Tuning a minibinder against an IrrE N-terminal-like domain

The target is an IrrE N-terminal-like domain-containing protein, with this sequence: MAYDPWEGVPDGWSVDWVQLPVRGRCHWGTRTILLRISLSEVRARCVLAHEIVHAERGTAPAWARAREEAVVSAEAARRLISLDALAEALAWSLSLSEVAEELAVDRPTLEALLGDLTPQEVEELTRRLRHHFGG

The starting design is a minibinder of 76 residues: GKTPMEVLREKAEELARAEGPAVGEAFRDFLRALVLFLARLLGATPEEIREAVELYRRAREIRRRGLEEMARRARR

Structure prediction before any mutation:
């Protein structure tokens, strides 16, 4: 069963489409996720997953915001992309745009996952990718 | 040390020179280098990305031909 962020919106939270200077925003006080009205379906899926992780994690102090954004982006990417799906897509194309399209994510989400792989996950991805070639 | 792209090129060259049973091991080494390159993609130039795509395509063809050759030898 693939992750669907629309089903993952926390209880008591709402999602509103609004005109925004940024792609998405999380308002913890009102328990509202805001999505920029012009987002494509794929981008909205990724932005929503990102804002859900913010909602779950709560606020961060100003001095930690950059680190928190990286953590949130990586976690959202891991929900949206399984290692099996990634290996399957990479077996047939190395074009990151084509891989992202196959995985129904935007390119920044794919890149966030790739940049967050642990040494163990690199080995596991290698093994799964090798499996697609029979050995 | 070597950059991820330099390692990828090296493993591609080793694969291109590999024969018979060695093709499988060289392909696995290439795949590992490829995954490491992808994990450090930040800073890769468009030219490096295009090169990696071409090396991957060639690596897959070498693997396929190696499997065919081993199967042909086994039938003899």
């Amino acid at each position: 069963m693939a992750y669907d962020p629309w089903e993952g919106v926390p209880d008591g939270w709402s999602v509103d489409w609004v005109q925004l200077p940024v792609r998405g925003r999380c308002h913890w006080g009102t328990r509202t996720i805001l999505l920029r009205i012009s987002l494509s379906e794929v981008r909205a899926r990724c932005v929503l997953a990102h804002e859900i992780v913010h909602a779950e994690r709560g606020t961060a102090p100003a001095w930690a915001r950059a680190r928190e954004e990286a953590v949130v982006s990586a976690e959202a990417a891991r929900r949206l992309i399984s290692l099996d799906a990634l290996a399957e897509a990479l077996a047939w194309s190395l074009s990151l745009s084509e891989v992202a399209e196959e995985l129904a994510v935007d390119r920044p989400t794919l890149e966030a996952l790739l940049g967050d792989l642990t040494p163990q996950e690199v080995e596991e991805l290698t093994r799964r990718l090798r499996h697609h070639f029979g050995g | 040390g070597k950059t991820p792209m330099e390692v990828l090129r090296e493993k591609a060259e080793e694969l291109a020179r590999a024969e018979g049973p060695a093709v499988g091991e060289a392909f696995r080494d290439f795949l590992r280098a490829l995954v490491l390159f992808l994990a450090r993609l930040l800073g890769a130039t468009p030219e490096e990305i295009r090169e990696a795509v071409e090396l991957y395509r060639r690596a897959r063809e070498i693997r396929r031909r190696g499997l065919e050759e081993m199967a042909r030898r086994a039938r003899r």

The site is mostly helical and lies toward the target's C-terminus. Target residues L90, L94, L96, V122, L125, L129 and F133 provide a hydrophobic surface, alongside the charges of E123 and R130. The binder meets it with its second helix, including L31, R32, V35 and L38, and its third, including V53, Y56, R60 and R63.

None of these binders has been made or tested, so all structures and outcomes are computed predictions.

1. Against the starting design, R28Q likely loses on binding. Binder R28, on the second helix, rests against target R130 despite their shared positive charge. Glutamine removes that apparent repulsion, yet the variant cannot be placed on the target with confidence. The long arginine side chain may contribute more than its charge costs, and it stays.

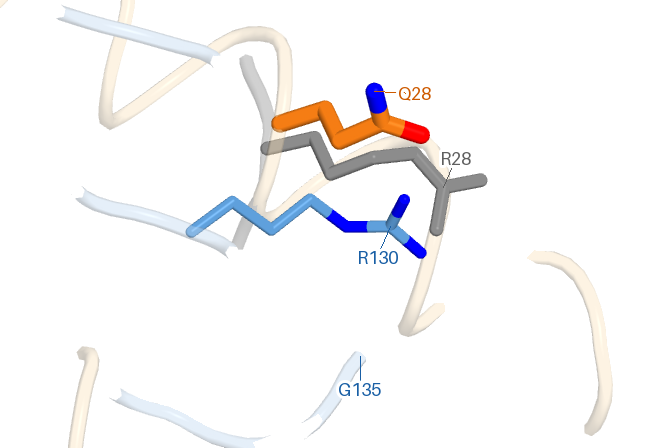
R28Q near target R130 and G135, with the old side chain in gray, the new one in orange and target residues in blue. Only one of the repeated predictions is pictured each time, with dashes for its possible hydrogen bonds; the text counts only contacts that most of the models share.

2. The Y56F variant brings a loss in predicted affinity. On the third helix, binder Y56 lies against target L94 and F133 and hydrogen-bonds to the backbone of L90. Phenylalanine keeps the ring but lacks the hydroxyl. Its own contacts are uncertain, but the loss suggests that the hydrogen bond matters, and tyrosine is retained.

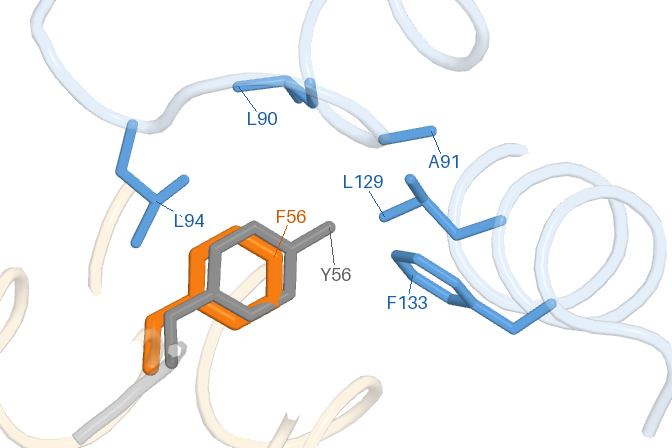
Y56F with target L90, A91, L94, L129 and F133.

3. The substitution R63Y is predicted to outperform the starting design by a wide margin. Binder R63, on the third helix, hydrogen-bonds to the backbone of target F133 and G134. Tyrosine instead packs against F133 and bonds to the backbone of G135. An aromatic ring plausibly suits the hydrophobic F133 better than a charged group does. R63Y is carried forward.

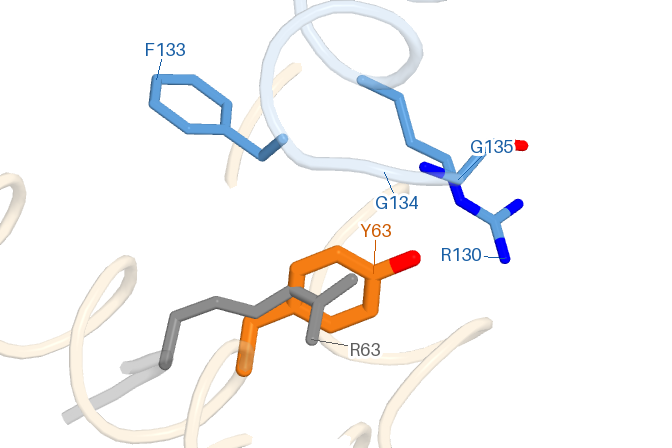
R63Y with target R130, F133, G134 and G135.

4. The binder receives L31V, and the computed outcome is a steep decline from the best design so far. Binder L31 reaches from the second helix to target L129 and R130. With valine, no reliable binding arrangement emerges. The shorter side chain, which is also less suited to a helix, probably fails to fill this space. Leucine stays.

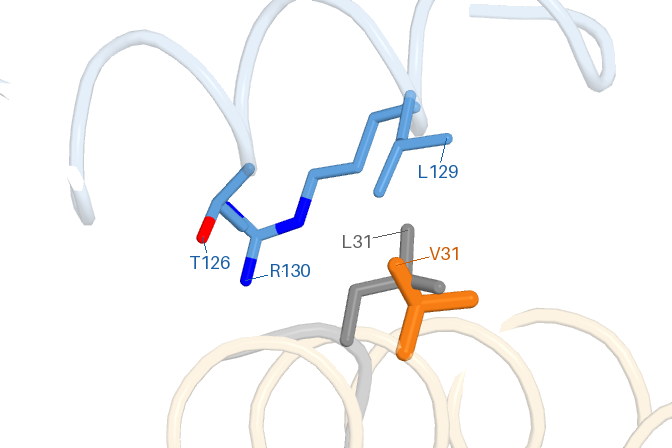
L31V with target T126, L129 and R130.

5. Following L38Y, the binder is expected to hold the target much less tightly. Binder L38, on the second helix, nestles against target L90 and L94. The variant's position on the target is uncertain, but a reasonable guess is that a bulky ring with a polar tip fits poorly among these leucines. The substitution is dropped.

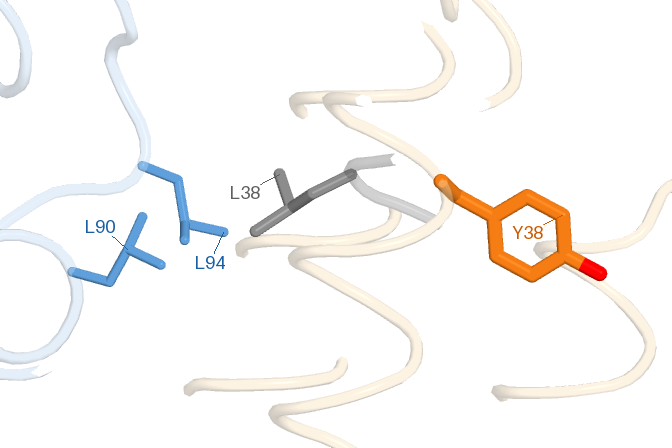
L38Y, laid onto the earlier design's pose, with target L90 and L94.

6. The binder bearing V53E outperforms the best design so far in predicted binding. At this third-helix position, valine and glutamate both touch target L94, so the contacts do not explain the gain. If the spot is partly exposed, glutamate could lean its carbon stem on the leucine and leave its charge in water. V53E joins R63Y.

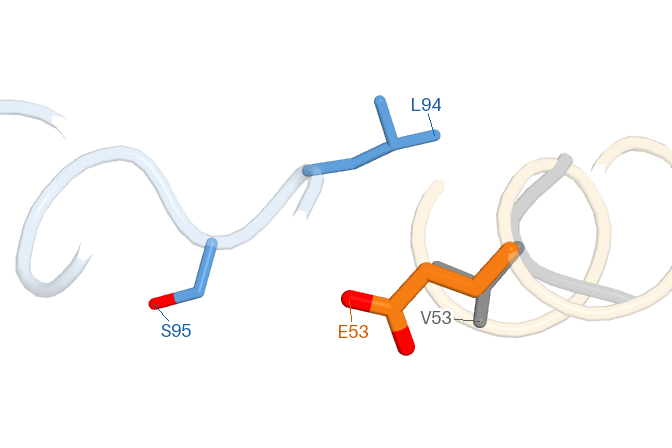
V53E with target L94 and S95.

7. Against the best design so far, E53M likely loses heavily on binding. Methionine contacts target L94 just as glutamate does, so no missing partner accounts for the result. Both valine and methionine fare worse than glutamate, which suggests that this position prefers a polar end group despite its hydrophobic neighbor. The binder keeps E53.

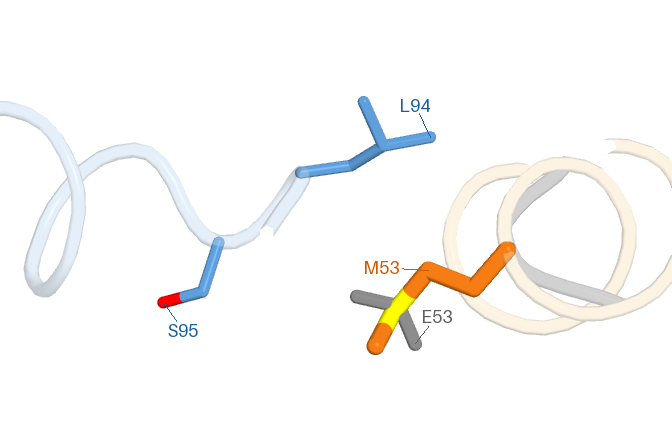
E53M with target L94 and S95.

8. The R32N variant shows a large loss in predicted affinity. Binder R32, on the second helix, forms a salt bridge with target E123. The shorter, neutral asparagine gives this up and hydrogen-bonds to target T126. That bond appears to be a poor replacement for the charge pair, and R32 remains.

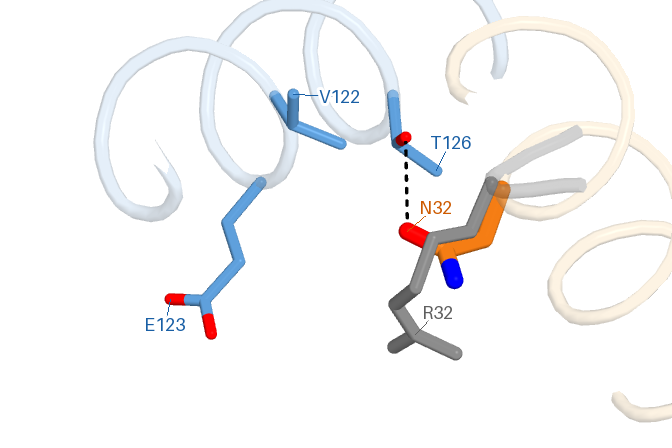
R32N with target V122, E123 and T126.

9. The substitution L31S is predicted to fall far short of the best design so far. Serine is small and polar, with little to replace leucine's packing against target L129 and R130, and the modelled complex becomes unreliable. As with valine, lost hydrophobic bulk is a likely cause. The variant is set aside.

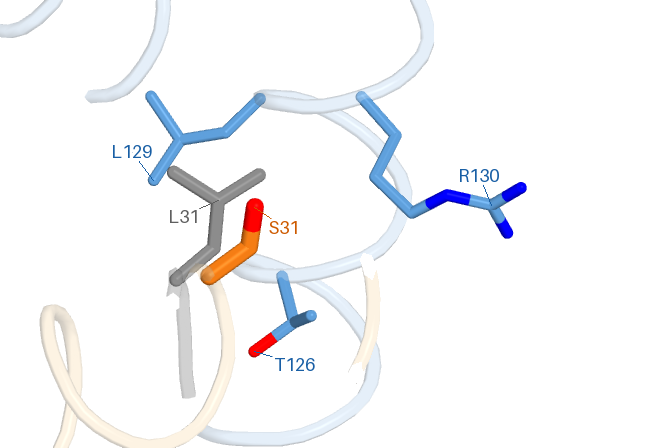
L31S with target T126, L129 and R130.

10. The binder receives V35T, and the computed outcome for binding is a decline. Binder V35, on the second helix, sits against target V122 and L125. Threonine keeps L125 but trades V122 for contact with T126, including a hydrogen bond. The two side chains are similar in shape, so the cost may come from putting a hydroxyl in mostly nonpolar surroundings. Valine stays.

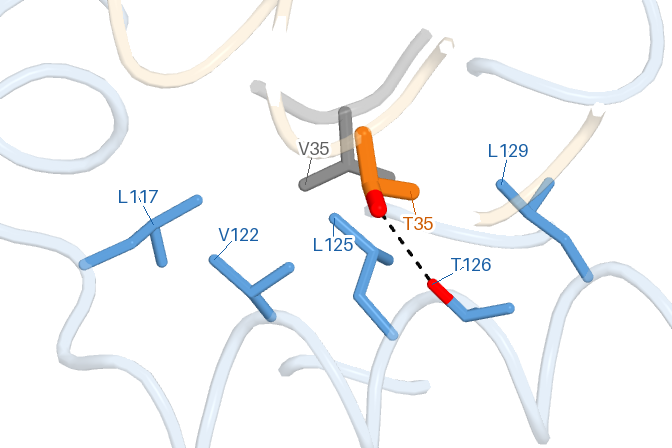
V35T with target L117, V122, L125, T126 and L129.

11. Following G24E, the binder is expected to bind about as tightly as the best design so far. Binder G24, on the second helix, only grazes target R130, whereas glutamate forms a salt bridge with it. Water competes for exposed charges, which may be why this pairing adds no clear benefit. The substitution is not adopted.

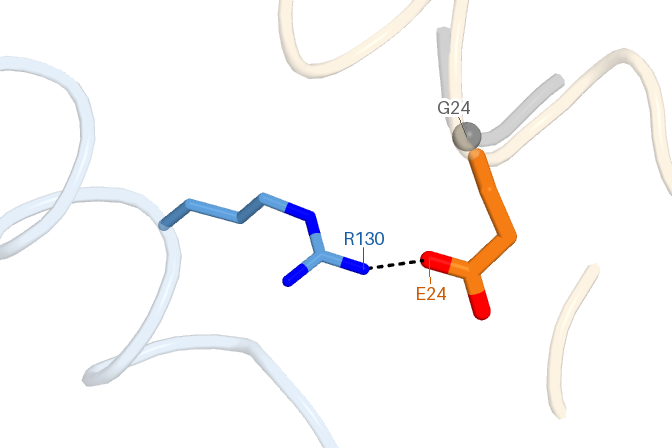
G24E with target R130.

12. The binder bearing A52V performs like the best design so far in the predictions. Binder A52, on the third helix, makes only glancing contact with target L94, and the same is true of valine. The added carbons seem to find little extra surface to cover, and alanine remains.

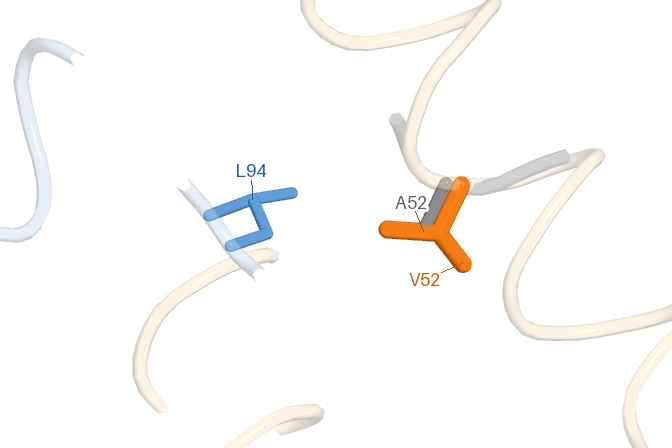
A52V with target L94.

13. Against the best design so far, A39K likely wins on binding. Binder A39, on the second helix, scarcely reaches target L114 and G115. Lysine lies along G115 and hydrogen-bonds to the backbone of G115 and L117. Elsewhere, binder Y56 gains packing and a backbone hydrogen bond with target A91. Lysine's reach and its amino group suit backbone carbonyls, though the change at Y56 may also contribute. A39K is carried forward with V53E and R63Y.

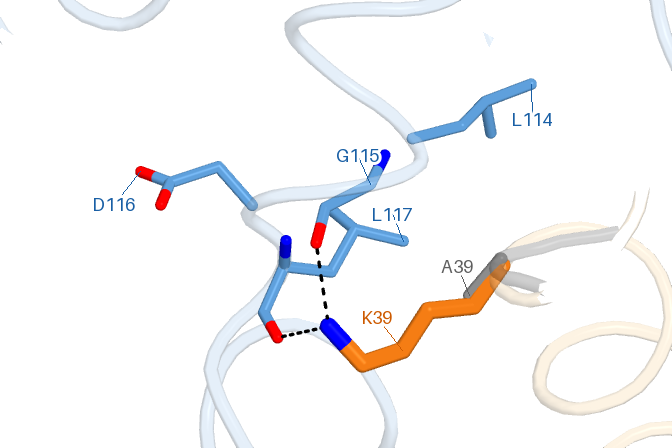
A39K with target L114, G115, D116 and L117.

14. The R60Y variant gives a large loss in predicted affinity. Binder R60, on the third helix, touches target F133 and hydrogen-bonds to the backbone of A91. Tyrosine keeps only the F133 contact, and binder Y56 also loses its bond and packing with A91. The weakened hold on A91 probably explains why the same swap that helps at position 63 hurts here. R60 stays.

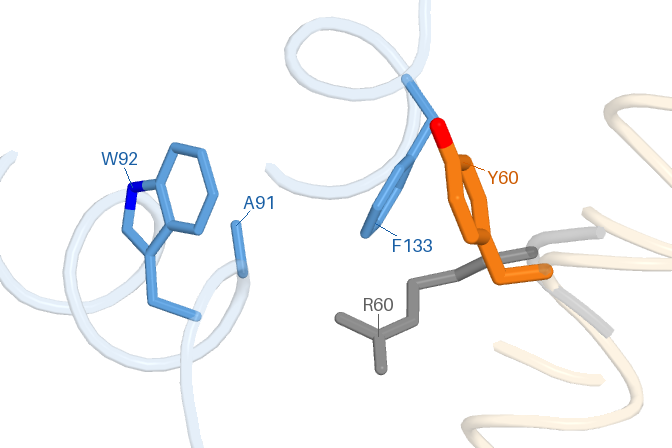
R60Y with target A91, W92 and F133.

15. The substitution L31R is predicted to underperform the best design so far by a wide margin. It puts a positive charge where leucine meets target L129 and the positively charged R130, and no dependable bound structure results. Taken with valine and serine, this suggests that the position needs both leucine's shape and its nonpolar character. L31 is kept.

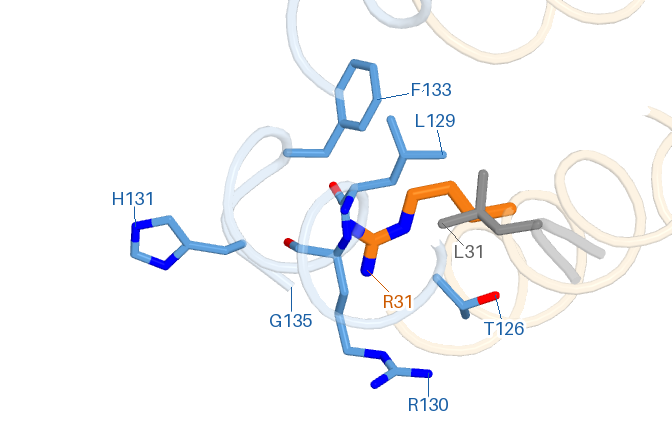
L31R with target T126, L129, R130, H131, F133 and G135.

16. The binder receives K39Y, and computed binding declines sharply. Tyrosine still touches target G115 but loses lysine's hydrogen bonds to the backbone of G115 and L117. The bond from binder Y56 to target A91 disappears too. Simply filling this space appears insufficient, so K39 remains.

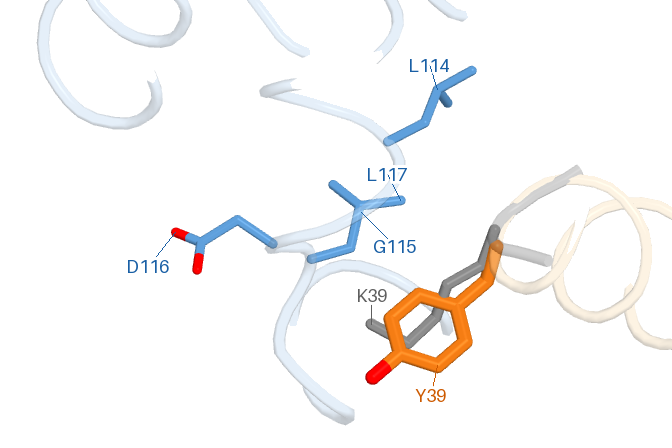
K39Y with target L114, G115, D116 and L117.

17. Following R32K, the binder is expected to hold the target about as tightly as the best design so far. Lysine preserves the packing and salt bridge with target E123, and binder L67 picks up a contact with target G134. Set beside the asparagine result, this points to a long, positive side chain as the requirement. The design keeps R32.

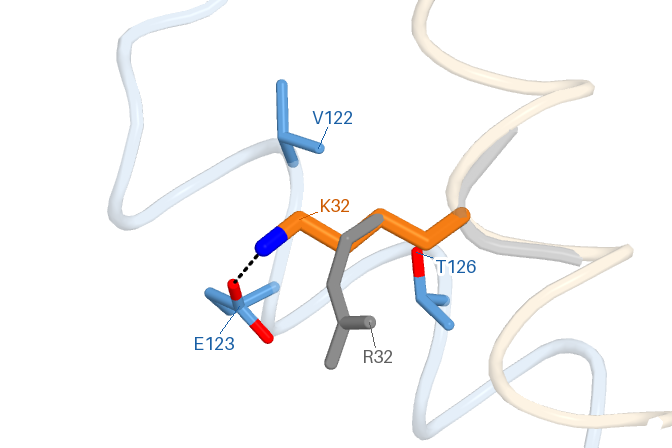
R32K with target V122, E123 and T126.

18. The binder bearing E53R is predicted to perform like the best design so far. Arginine keeps the contact with target L94 and adds S95, while binder Y56 loses its hydrogen bond to target A91. These changes may offset each other. Since either charge fares better than the hydrophobic residues tried, a water-friendly tip seems to matter more than its sign. E53 stays.

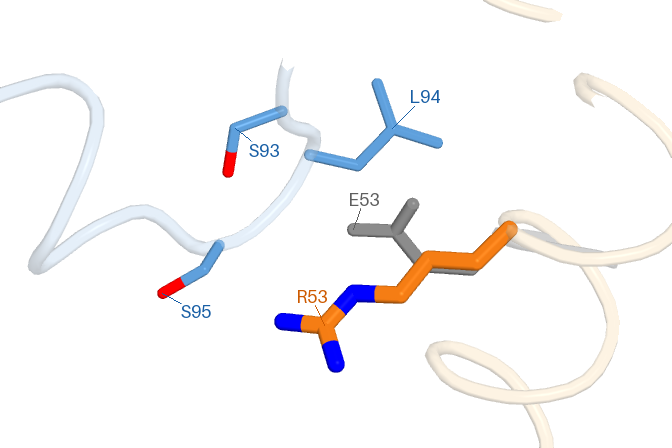
E53R with target S93, L94 and S95.

19. Against the best design so far, G24D likely ties on binding. Aspartate replaces glycine's faint contact with target R130 by a salt bridge, just as glutamate does. Neither acid brings a clear gain, which suggests that this charge pair is worth little overall. Glycine is retained.

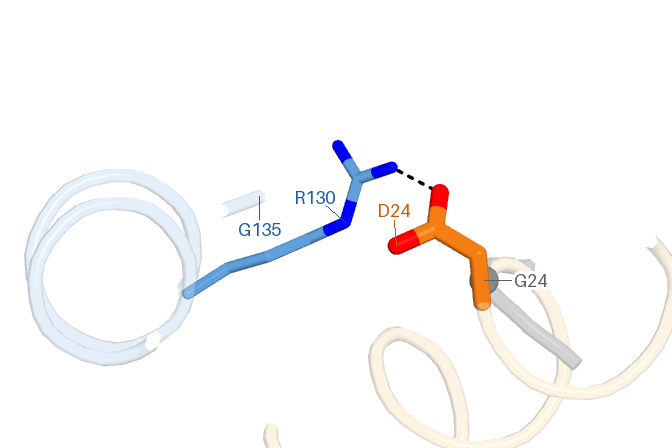
G24D with target R130 and G135.

The best design overall carries A39K/V53E/R63Y. It is predicted to bind far better than the starting design, and its interface is modelled with confidence.

Its sequence is: GKTPMEVLREKAEELARAEGPAVGEAFRDFLRALVLFLKRLLGATPEEIREAEELYRRAREIYRRGLEEMARRARR

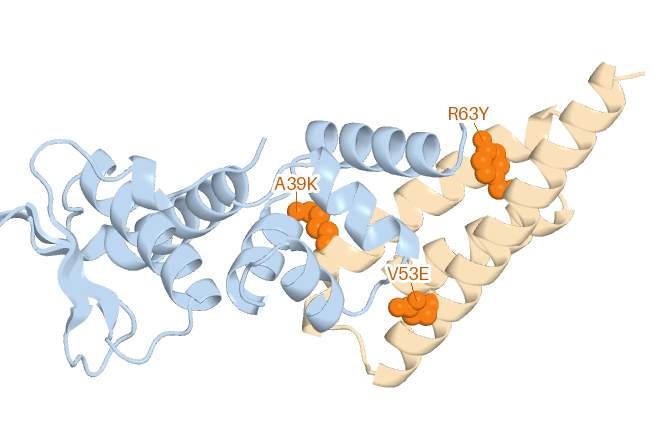
The final complex, with the target in pale blue, the binder in pale orange and the side chains that differ from the start as orange spheres.

For this target, the predictions favor a well-fitted hydrophobic face on the binder's second helix. L31 covers target L129 and R130, V35 meets V122 and L125, and L38 meets L90 and L94. Binder F27, L34, L36 and L41 extend that face, although no variant probes them. Around it, the predictions favor arginine or lysine at position 32 to pair with target E123, lysine at 39 to reach the backbone of G115 and L117, and arginine over glutamine at 28.

On the third helix, they favor Y56 and R60, which combine backbone hydrogen bonds around target L90 and A91 with packing against F133. Tyrosine at 63 gives the largest predicted gain, and its contact with F133 persists in the final design, although its bond to G135 does not. Position 53, beside target L94, does best with a charged side chain of either sign.

The changes to avoid are shrinking or charging binder L31, making V35 polar, shortening R32 to a neutral residue, removing the hydroxyl of Y56, placing a hydrophobic residue at 53, and putting tyrosine at 38, 39 or 60. An acid at 24 or a valine at 52 is tolerated but offers no predicted advantage.